Biochemist: The target is a short-chain dehydrogenase/reductase (SDR) from Rhodococcus opacus, possibly just one domain: MVGLVNCAGTVMNEATADIALADFTRLHAVHIHGTLVWSQALVRSLDGRPGAIVNVGSIAGQFGHPRRIAYSSAKAAVHSMTKTMAVEWAAQGARVNAVAPG

The starting design is a 75-residue minibinder: GFIFRFTDLDEAERFATRLLRAIFRYAARSPELSAFVEATQSVDPETGSWRFEIRVNLDGFSDDDVRRIIEEARR

The predicted pose of the binder on its target:
């Protein structure tokens, strides 16, 4: 059994009106791109064996939080990605779940 | 366990892919074995540089298999 935990933890506090697009993009890449890349690496390596993926989301991805537009939206995406991966990869023996630390 | 650090996403991704493939191959020899891989990523707040960290737990694998897994991941 091989388990993967995707744990991207960078948080950014910035008023939405003031956030630079480059900072928004960078935070999304940390959470979203990283979650995708590592999950792809695991599922491509299974070769018929069971695997488990746990993606670390956040309750911030489910509620509006001031000054956290990039973090909250990225974490919402992680939850959504987890649902898609869980559906697509179940037949390959990968269990994919998200946790929302509070 | 082992900790590997990278500042380049493509390099970290290639390492993780090779590592996971090797783990699955060597785990097939002893089906009761388990491995845990934790991928952490962040951005250094002072420099803006990417930090990628891969933590690997291979407890229960033989020392020879651990060495071979790591060698294959580093190719």
């Amino acid at each position: 059994m091989v388990g993967l935990v995707n744990c991207a933890g960078t948080v950014m506090n910035e008023a939405t009106a003031d956030i630079a697009l480059a900072d928004f993009t960078r935070l999304h890449a940390v959470h979203i791109h990283g979650t995708l890349v590592w999950s792809q690496a695991l599922v491509r390596s299974l070769d018929g064996r069971p695997g488990a993926i746990v993606n670390v989301g956040s309750i911030a991805g489910q509620f509006g939080h001031p000054r956290r537009i990039a973090y909250s939206s990225a974490k919402a995406a992680v939850h959504s990605m987890t649902k898609t991966m869980a559906v697509e990869w179940a037949a390959q023996g990968a269990r994919v779940n998200a946790v929302a630390p509070g | 366990g082992f900790i590997f650090r990278f500042t380049d996403l493509d390099e970290a991704e290639r390492f993780a892919t090779r590592l996971l493939r090797a783990i699955f191959r060597y785990a097939a020899r002893s089906p009761e074995l388990s491995a845990f891989v934790e991928a952490t990523q962040s951005v250094d707040p002072e420099t803006g540089s990417w930090r990628f960290e891969i933590r690997v737990n291979l407890d229960g694998f033989s020392d020879d298999d651990v060495r071979r897994i790591i060698e294959e991941a580093r190719r």

How does it sit?

Structural biologist: The predictions can't place it with any confidence. All the structures here, and all judgments of whether binding rises, falls or holds, are computed rather than measured. Each step edits the best design so far, the parent.

Biochemist: Does F36R/T40S improve binding?

Structural biologist: Yes, it's predicted to, and this becomes the parent. A confident pose appears, with the binder's second strand along a target strand. R36 rests against target V5, and S40 grazes target C7. With no earlier pose to compare, I can't say which edit matters.

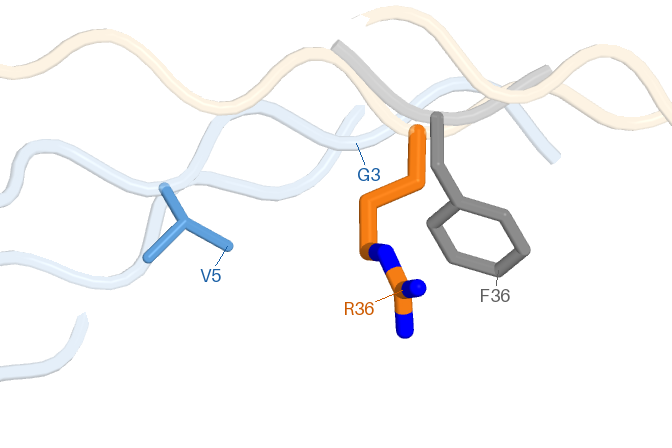
F36R near target G3 and V5, with the old side chain gray, the new one orange and target residues blue. Each close-up shows one of several predicted models, with close polar atoms joined by dashes; the description keeps to bonds found in a majority of the models.

Biochemist: Should I worry about E13F/R36L?

Structural biologist: No, predicted binding is about the same, so the parent stays. On the binder's first helix, F13 keeps target V37 but trades target W38 for A41. L36 touches target G3 instead of V5. These greasier side chains seem merely to exchange contacts.

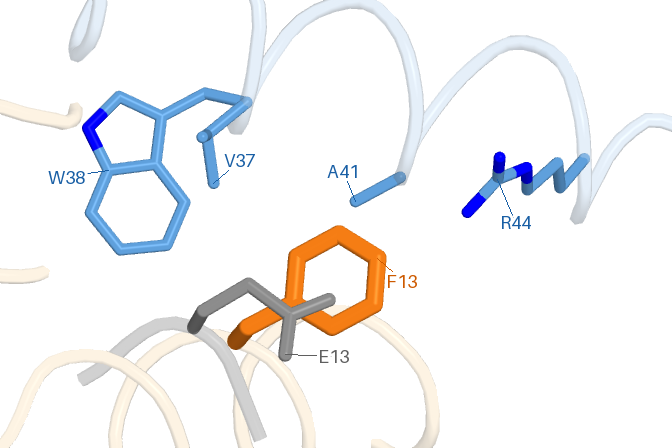
E13F with target V37, W38, A41 and R44.

Biochemist: Would A28D outcompete the parent?

Structural biologist: Plausibly yes, by the predictions, and it's carried forward. A28, on the first helix, hardly reaches target R49, whereas aspartate packs against it and forms a salt bridge. That charge pairing probably outweighs the backbone hydrogen bond lost between binder A27 and the same arginine.

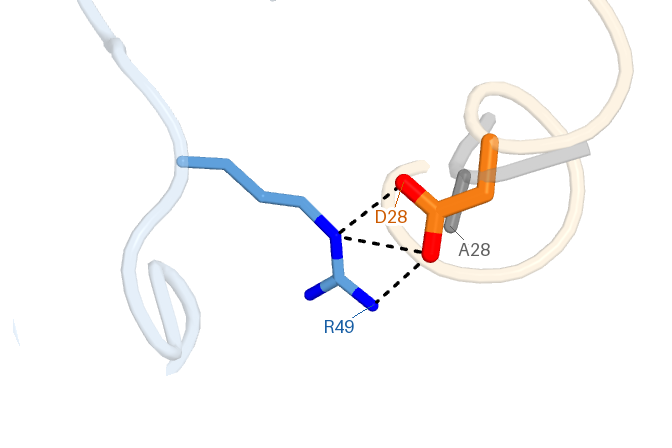
A28D with target R49.

Biochemist: Sum up what T17E/R36F does.

Structural biologist: It reduces predicted binding. On the helix, T17 brushes target A41 and S45, while glutamate brushes only A41. F36 still meets target V5, but binder L9 leaves target W38, and D28 stops packing against target R49. Those distant losses may be the cost.

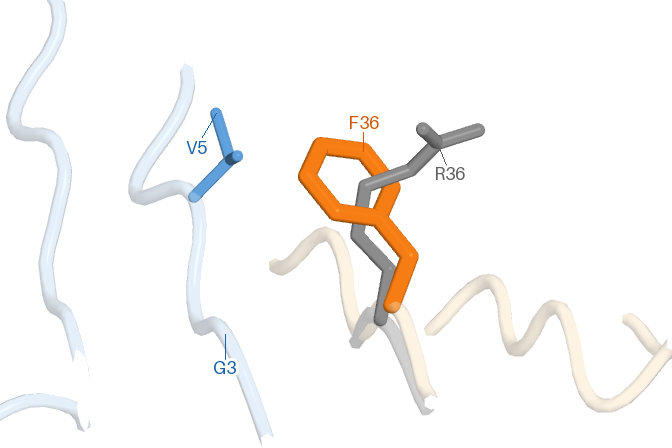
R36F with target G3 and V5.

Biochemist: Is A39G/Q41P/W50L an upgrade?

Structural biologist: No, a large predicted downgrade, with no reliable pose. In the parent, A39 pairs its backbone with target V5 and C7, Q41 hydrogen-bonds to target W38 and the V30 backbone, and third-strand W50 covers target A29 and V30. Glycine is flexible and proline has no backbone NH, so together they may unsettle the pairing strand.

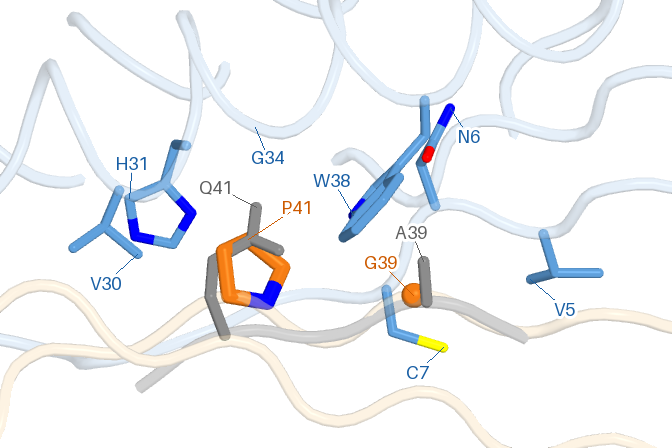
Q41P and A39G with target V5, C7, V30 and W38.

Biochemist: Does F24W/E38D strengthen binding?

Structural biologist: No, it's predicted to weaken it. F24, on the helix, nestles among target V2, L42, S45, L46 and R49. Tryptophan adds a hydrogen bond to S45 but loses L42, and neighboring binder residues R21 and I23 lose contacts, perhaps because the ring is too bulky. The shorter D38 also nearly lets go of target V5.

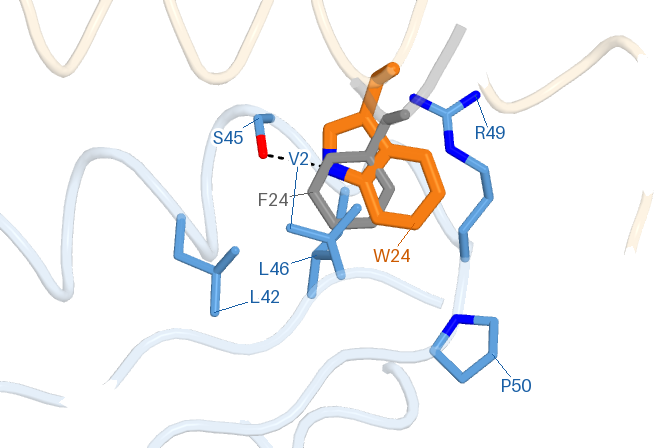
F24W with target V2, L42, S45, L46 and R49.

Biochemist: Is R21E/R36D a risk to binding?

Structural biologist: Yes, predicted binding falls sharply and the pose becomes uncertain. The parent's arginines lie against target S45 and V5, respectively. Shorter, acidic side chains may cover those spots poorly, but neither contact is a salt bridge, so the contacts don't really explain a drop this big.

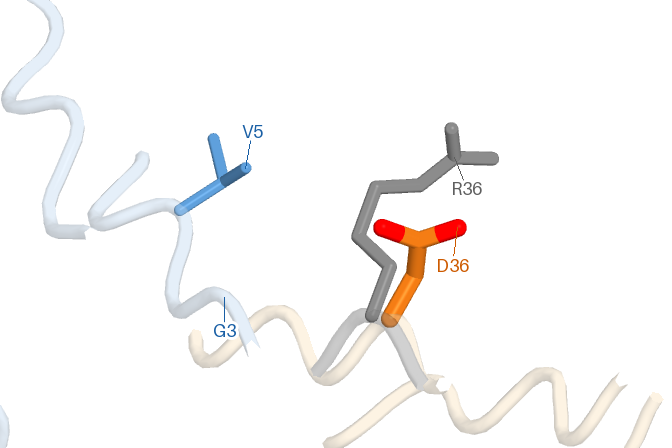
R36D laid onto the parent's pose, near target G3 and V5.

Biochemist: Would E13A/W50L beat the parent?

Structural biologist: It's expected to, and it takes over. A13 only skims target V37 and W38, where glutamate packed, while binder L9 gains V37. L50 touches target R26 in place of A29 and V30. Removing a charge from beside hydrophobic residues may help. Evidently W50L can be tolerated, which points suspicion at the glycine and proline it came with earlier.

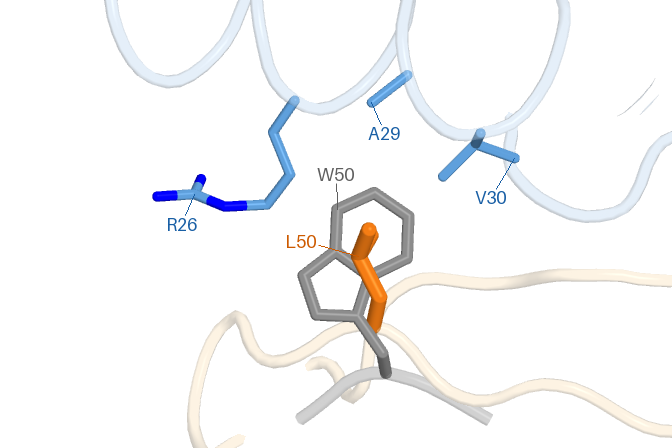
W50L with target R26, A29 and V30.

Biochemist: What's the consequence of R25S/S34M?

Structural biologist: Greatly reduced binding, as modelled. Helix residue 25 loses its faint touch on target R49, and strand residue 34 meets target M1 either way. Binder Q41 gains backbone pairing with target C7, but I23 and A35 lose target V2, and R36 loses target V5. That end of the interface seems to loosen.

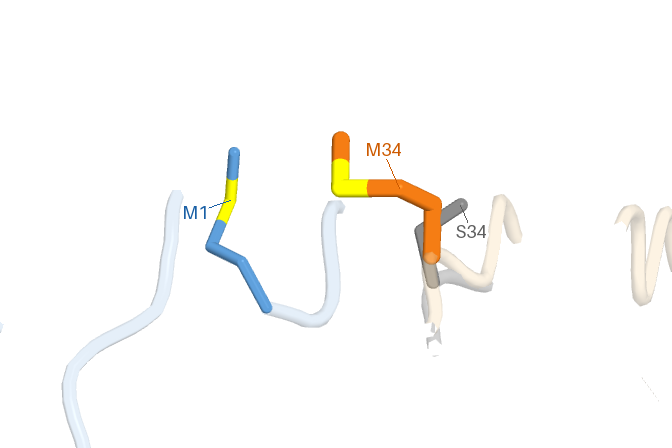
S34M with target M1.

Biochemist: Is A13Q/E38D/V43P a step up?

Structural biologist: Yes, a predicted upgrade, and the new parent. Q13 packs on target V37 and hydrogen-bonds to its backbone and to target Q40, which alanine's side chain cannot do. D38 shifts from target V5 to C7. P43 keeps target R26 and trades T10, hydrogen bond included, for V30. Binder T17 also gains a backbone hydrogen bond with target S45. Glutamine is an appealing explanation, but it isn't tested alone.

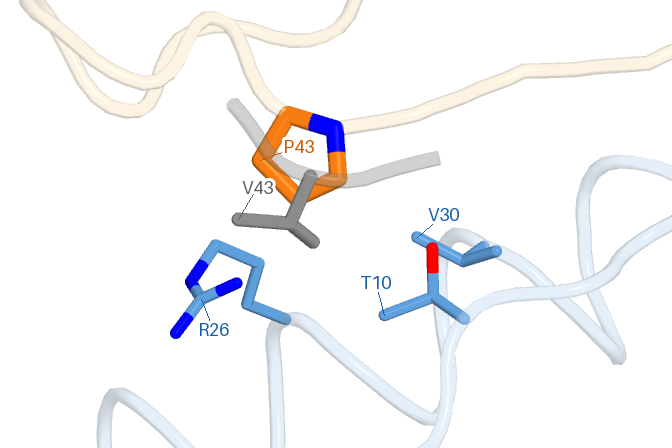
V43P with target T10, R26 and V30.

Biochemist: Does R21N/D38N help?

Structural biologist: No, computed binding worsens. N21 hydrogen-bonds to target S45, where arginine packed, and N38 slips from target C7 to V5. Meanwhile T17 loses its bond with S45, and F24 loses target G51. The new hydrogen bond may come at the price of a less well seated helix.

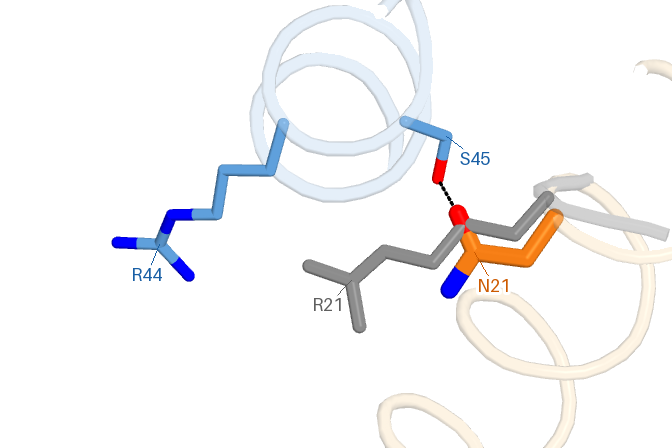
R21N with target R44 and S45.

Biochemist: Should A12M/F24E concern me?

Structural biologist: Yes, binding is predicted to be far worse, and no dependable pose remains. A12 sits against target W38, where methionine may not fit. Glutamate replaces the ring that touches target V2 and L46, and a charge probably suits that greasy site badly.

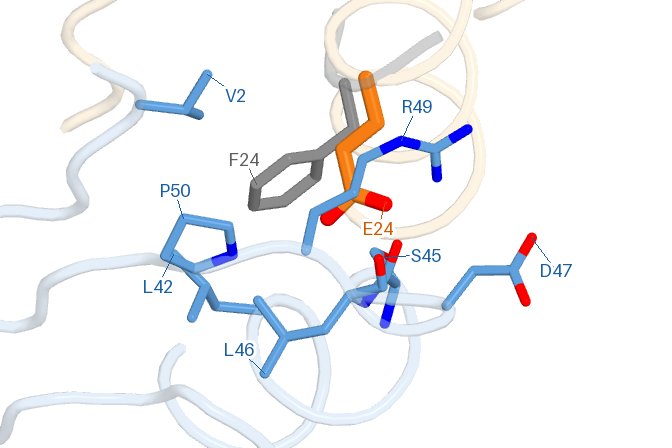
F24E laid onto the parent's pose, with target V2, L42, L46 and R49.

Biochemist: Would Q41L/F52G win against the parent?

Structural biologist: Plausibly, the predictions say, so both edits stay. L41 gives up glutamine's hydrogen bonds and packs on target H33, G34 and W38. On the third strand, G52 nearly vacates the place F52 held against W38. Leucine may suit that nonpolar patch, and removing the ring may give it room.

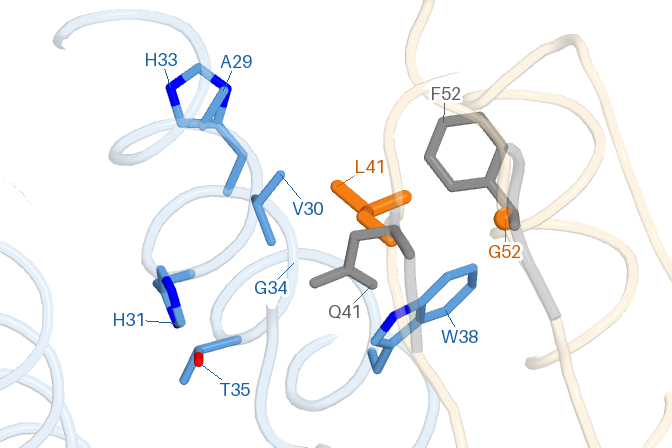
Q41L and F52G with target V30, H33, G34 and W38.

Biochemist: How would you summarise V37I/I54M?

Structural biologist: Enhanced predicted binding, making it the parent. I37 keeps valine's backbone pairing with target G3 and V5 and its packing on L4. Third-strand M54 meets target W38, as isoleucine did. The gains come elsewhere: Q13 hydrogen-bonds to target R44, A35 packs on target V2, and S40 makes a backbone hydrogen bond with target W38. I'd infer a subtly better fit.

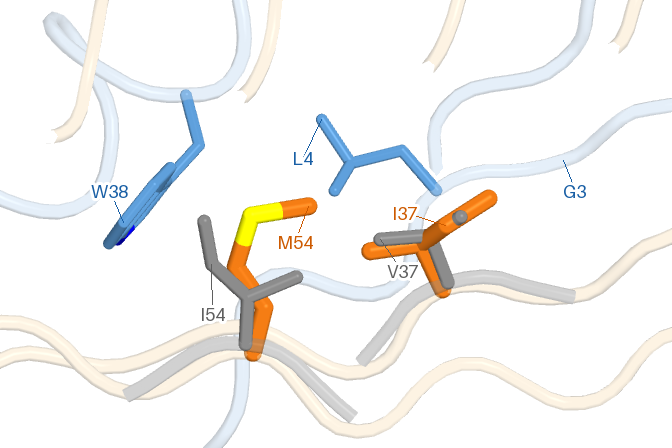
V37I and I54M with target G3, L4 and W38.

Biochemist: Does D28H/L41Y count as an upgrade?

Structural biologist: No, a steep downgrade in the predictions. H28 still touches target R49, but the salt bridge is gone. Y41 gains hydrogen bonds with target G9 and W38 while losing H33. Binder Q13, T17 and R21 all lose hydrogen bonds to target R44 or S45, suggesting that the helix shifts.

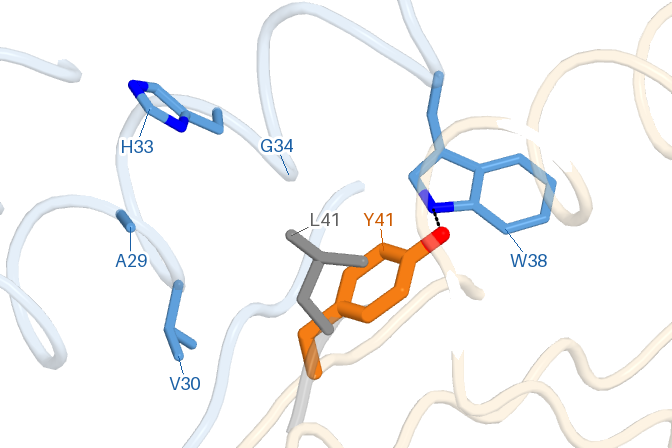
L41Y with target H33, G34 and W38.

Biochemist: Does Q13Y/R21M/F24R improve binding?

Structural biologist: No, it's predicted to be much worse. Y13 keeps a hydrogen bond to target R44 but loses those to V37 and Q40. M21 drops arginine's bond to the target R44 backbone. R24 bonds to the target S45 backbone, but leaves V2 and brings a positive charge close to target R49. Repulsion and lost packing probably both contribute.

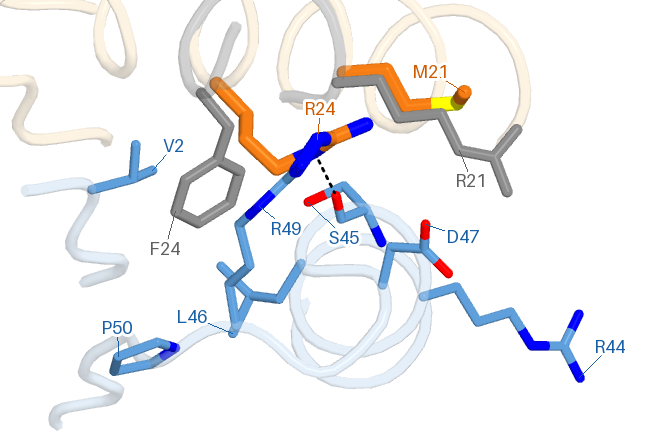
F24R and R21M with target V2, R44, S45 and R49.

Biochemist: Is F24R/A27R/D38I anything to worry about?

Structural biologist: Yes, modelled binding suffers badly. R24 and R21 both form salt bridges with target D47, yet R24 still crowds target R49 and abandons V2 and L46. On the helix, R27 grazes target M1 instead of V2, and on the strand, I38 trades target C7 for faint contact with L4 and N6. The new charge pairs apparently can't replace the lost packing.

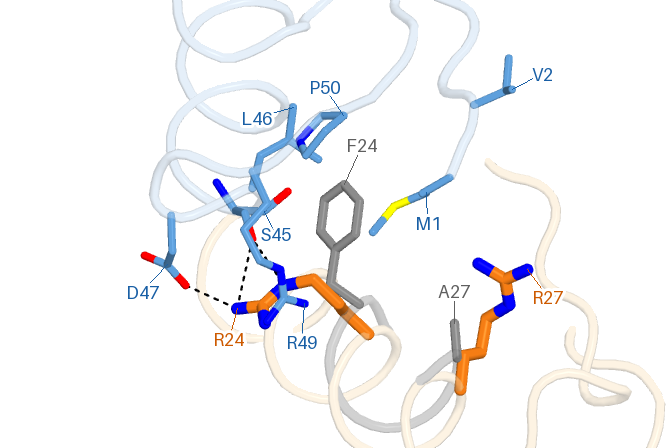
F24R and A27R with target M1, V2, L46, D47 and R49.

Biochemist: Which design comes out best?

Structural biologist: The parent produced by V37I/I54M, with a confident interface and far better predicted binding than the start: GFIFRFTDLDEAQRFATRLLRAIFRYADRSPELSARIDASLSPDPETGSLRGEMRVNLDGFSDDDVRRIIEEARR

It carries E13Q, A28D, F36R, V37I, E38D, T40S, Q41L, V43P, W50L, F52G and I54M.

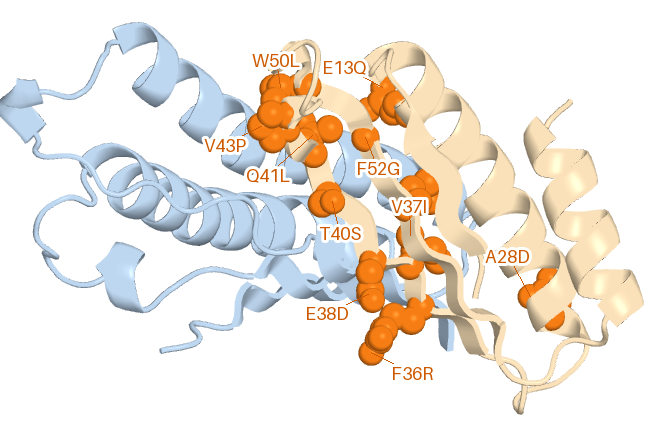
The final complex, with the target pale blue, the binder pale orange and side chains that differ from the start as orange spheres.

Biochemist: So what does this target want?

Structural biologist: The predictions favor a binder strand and helix working together. Binder L33, A35, I37 and A39 pair their backbones with target M1, G3, V5 and C7. Small or aliphatic side chains surround target W38: alanines at 12, 16 and 39, leucine at 41 and methionine at 54.

On the helix, they favor glutamine at 13 and arginine at 21 for hydrogen bonds around target R44, phenylalanine at 24 against target V2 and L46, and aspartate at 28 opposite target R49. Only that aspartate is tested alone, so the other preferences are inferred.

They argue against a charge or a larger ring at 24, giving up the acid at 28 or the arginine at 21, and putting glycine at 39 with proline at 41, although proline is accommodated at 43. A new hydrogen bond or salt bridge is no assurance of better predicted binding when the surrounding packing is lost.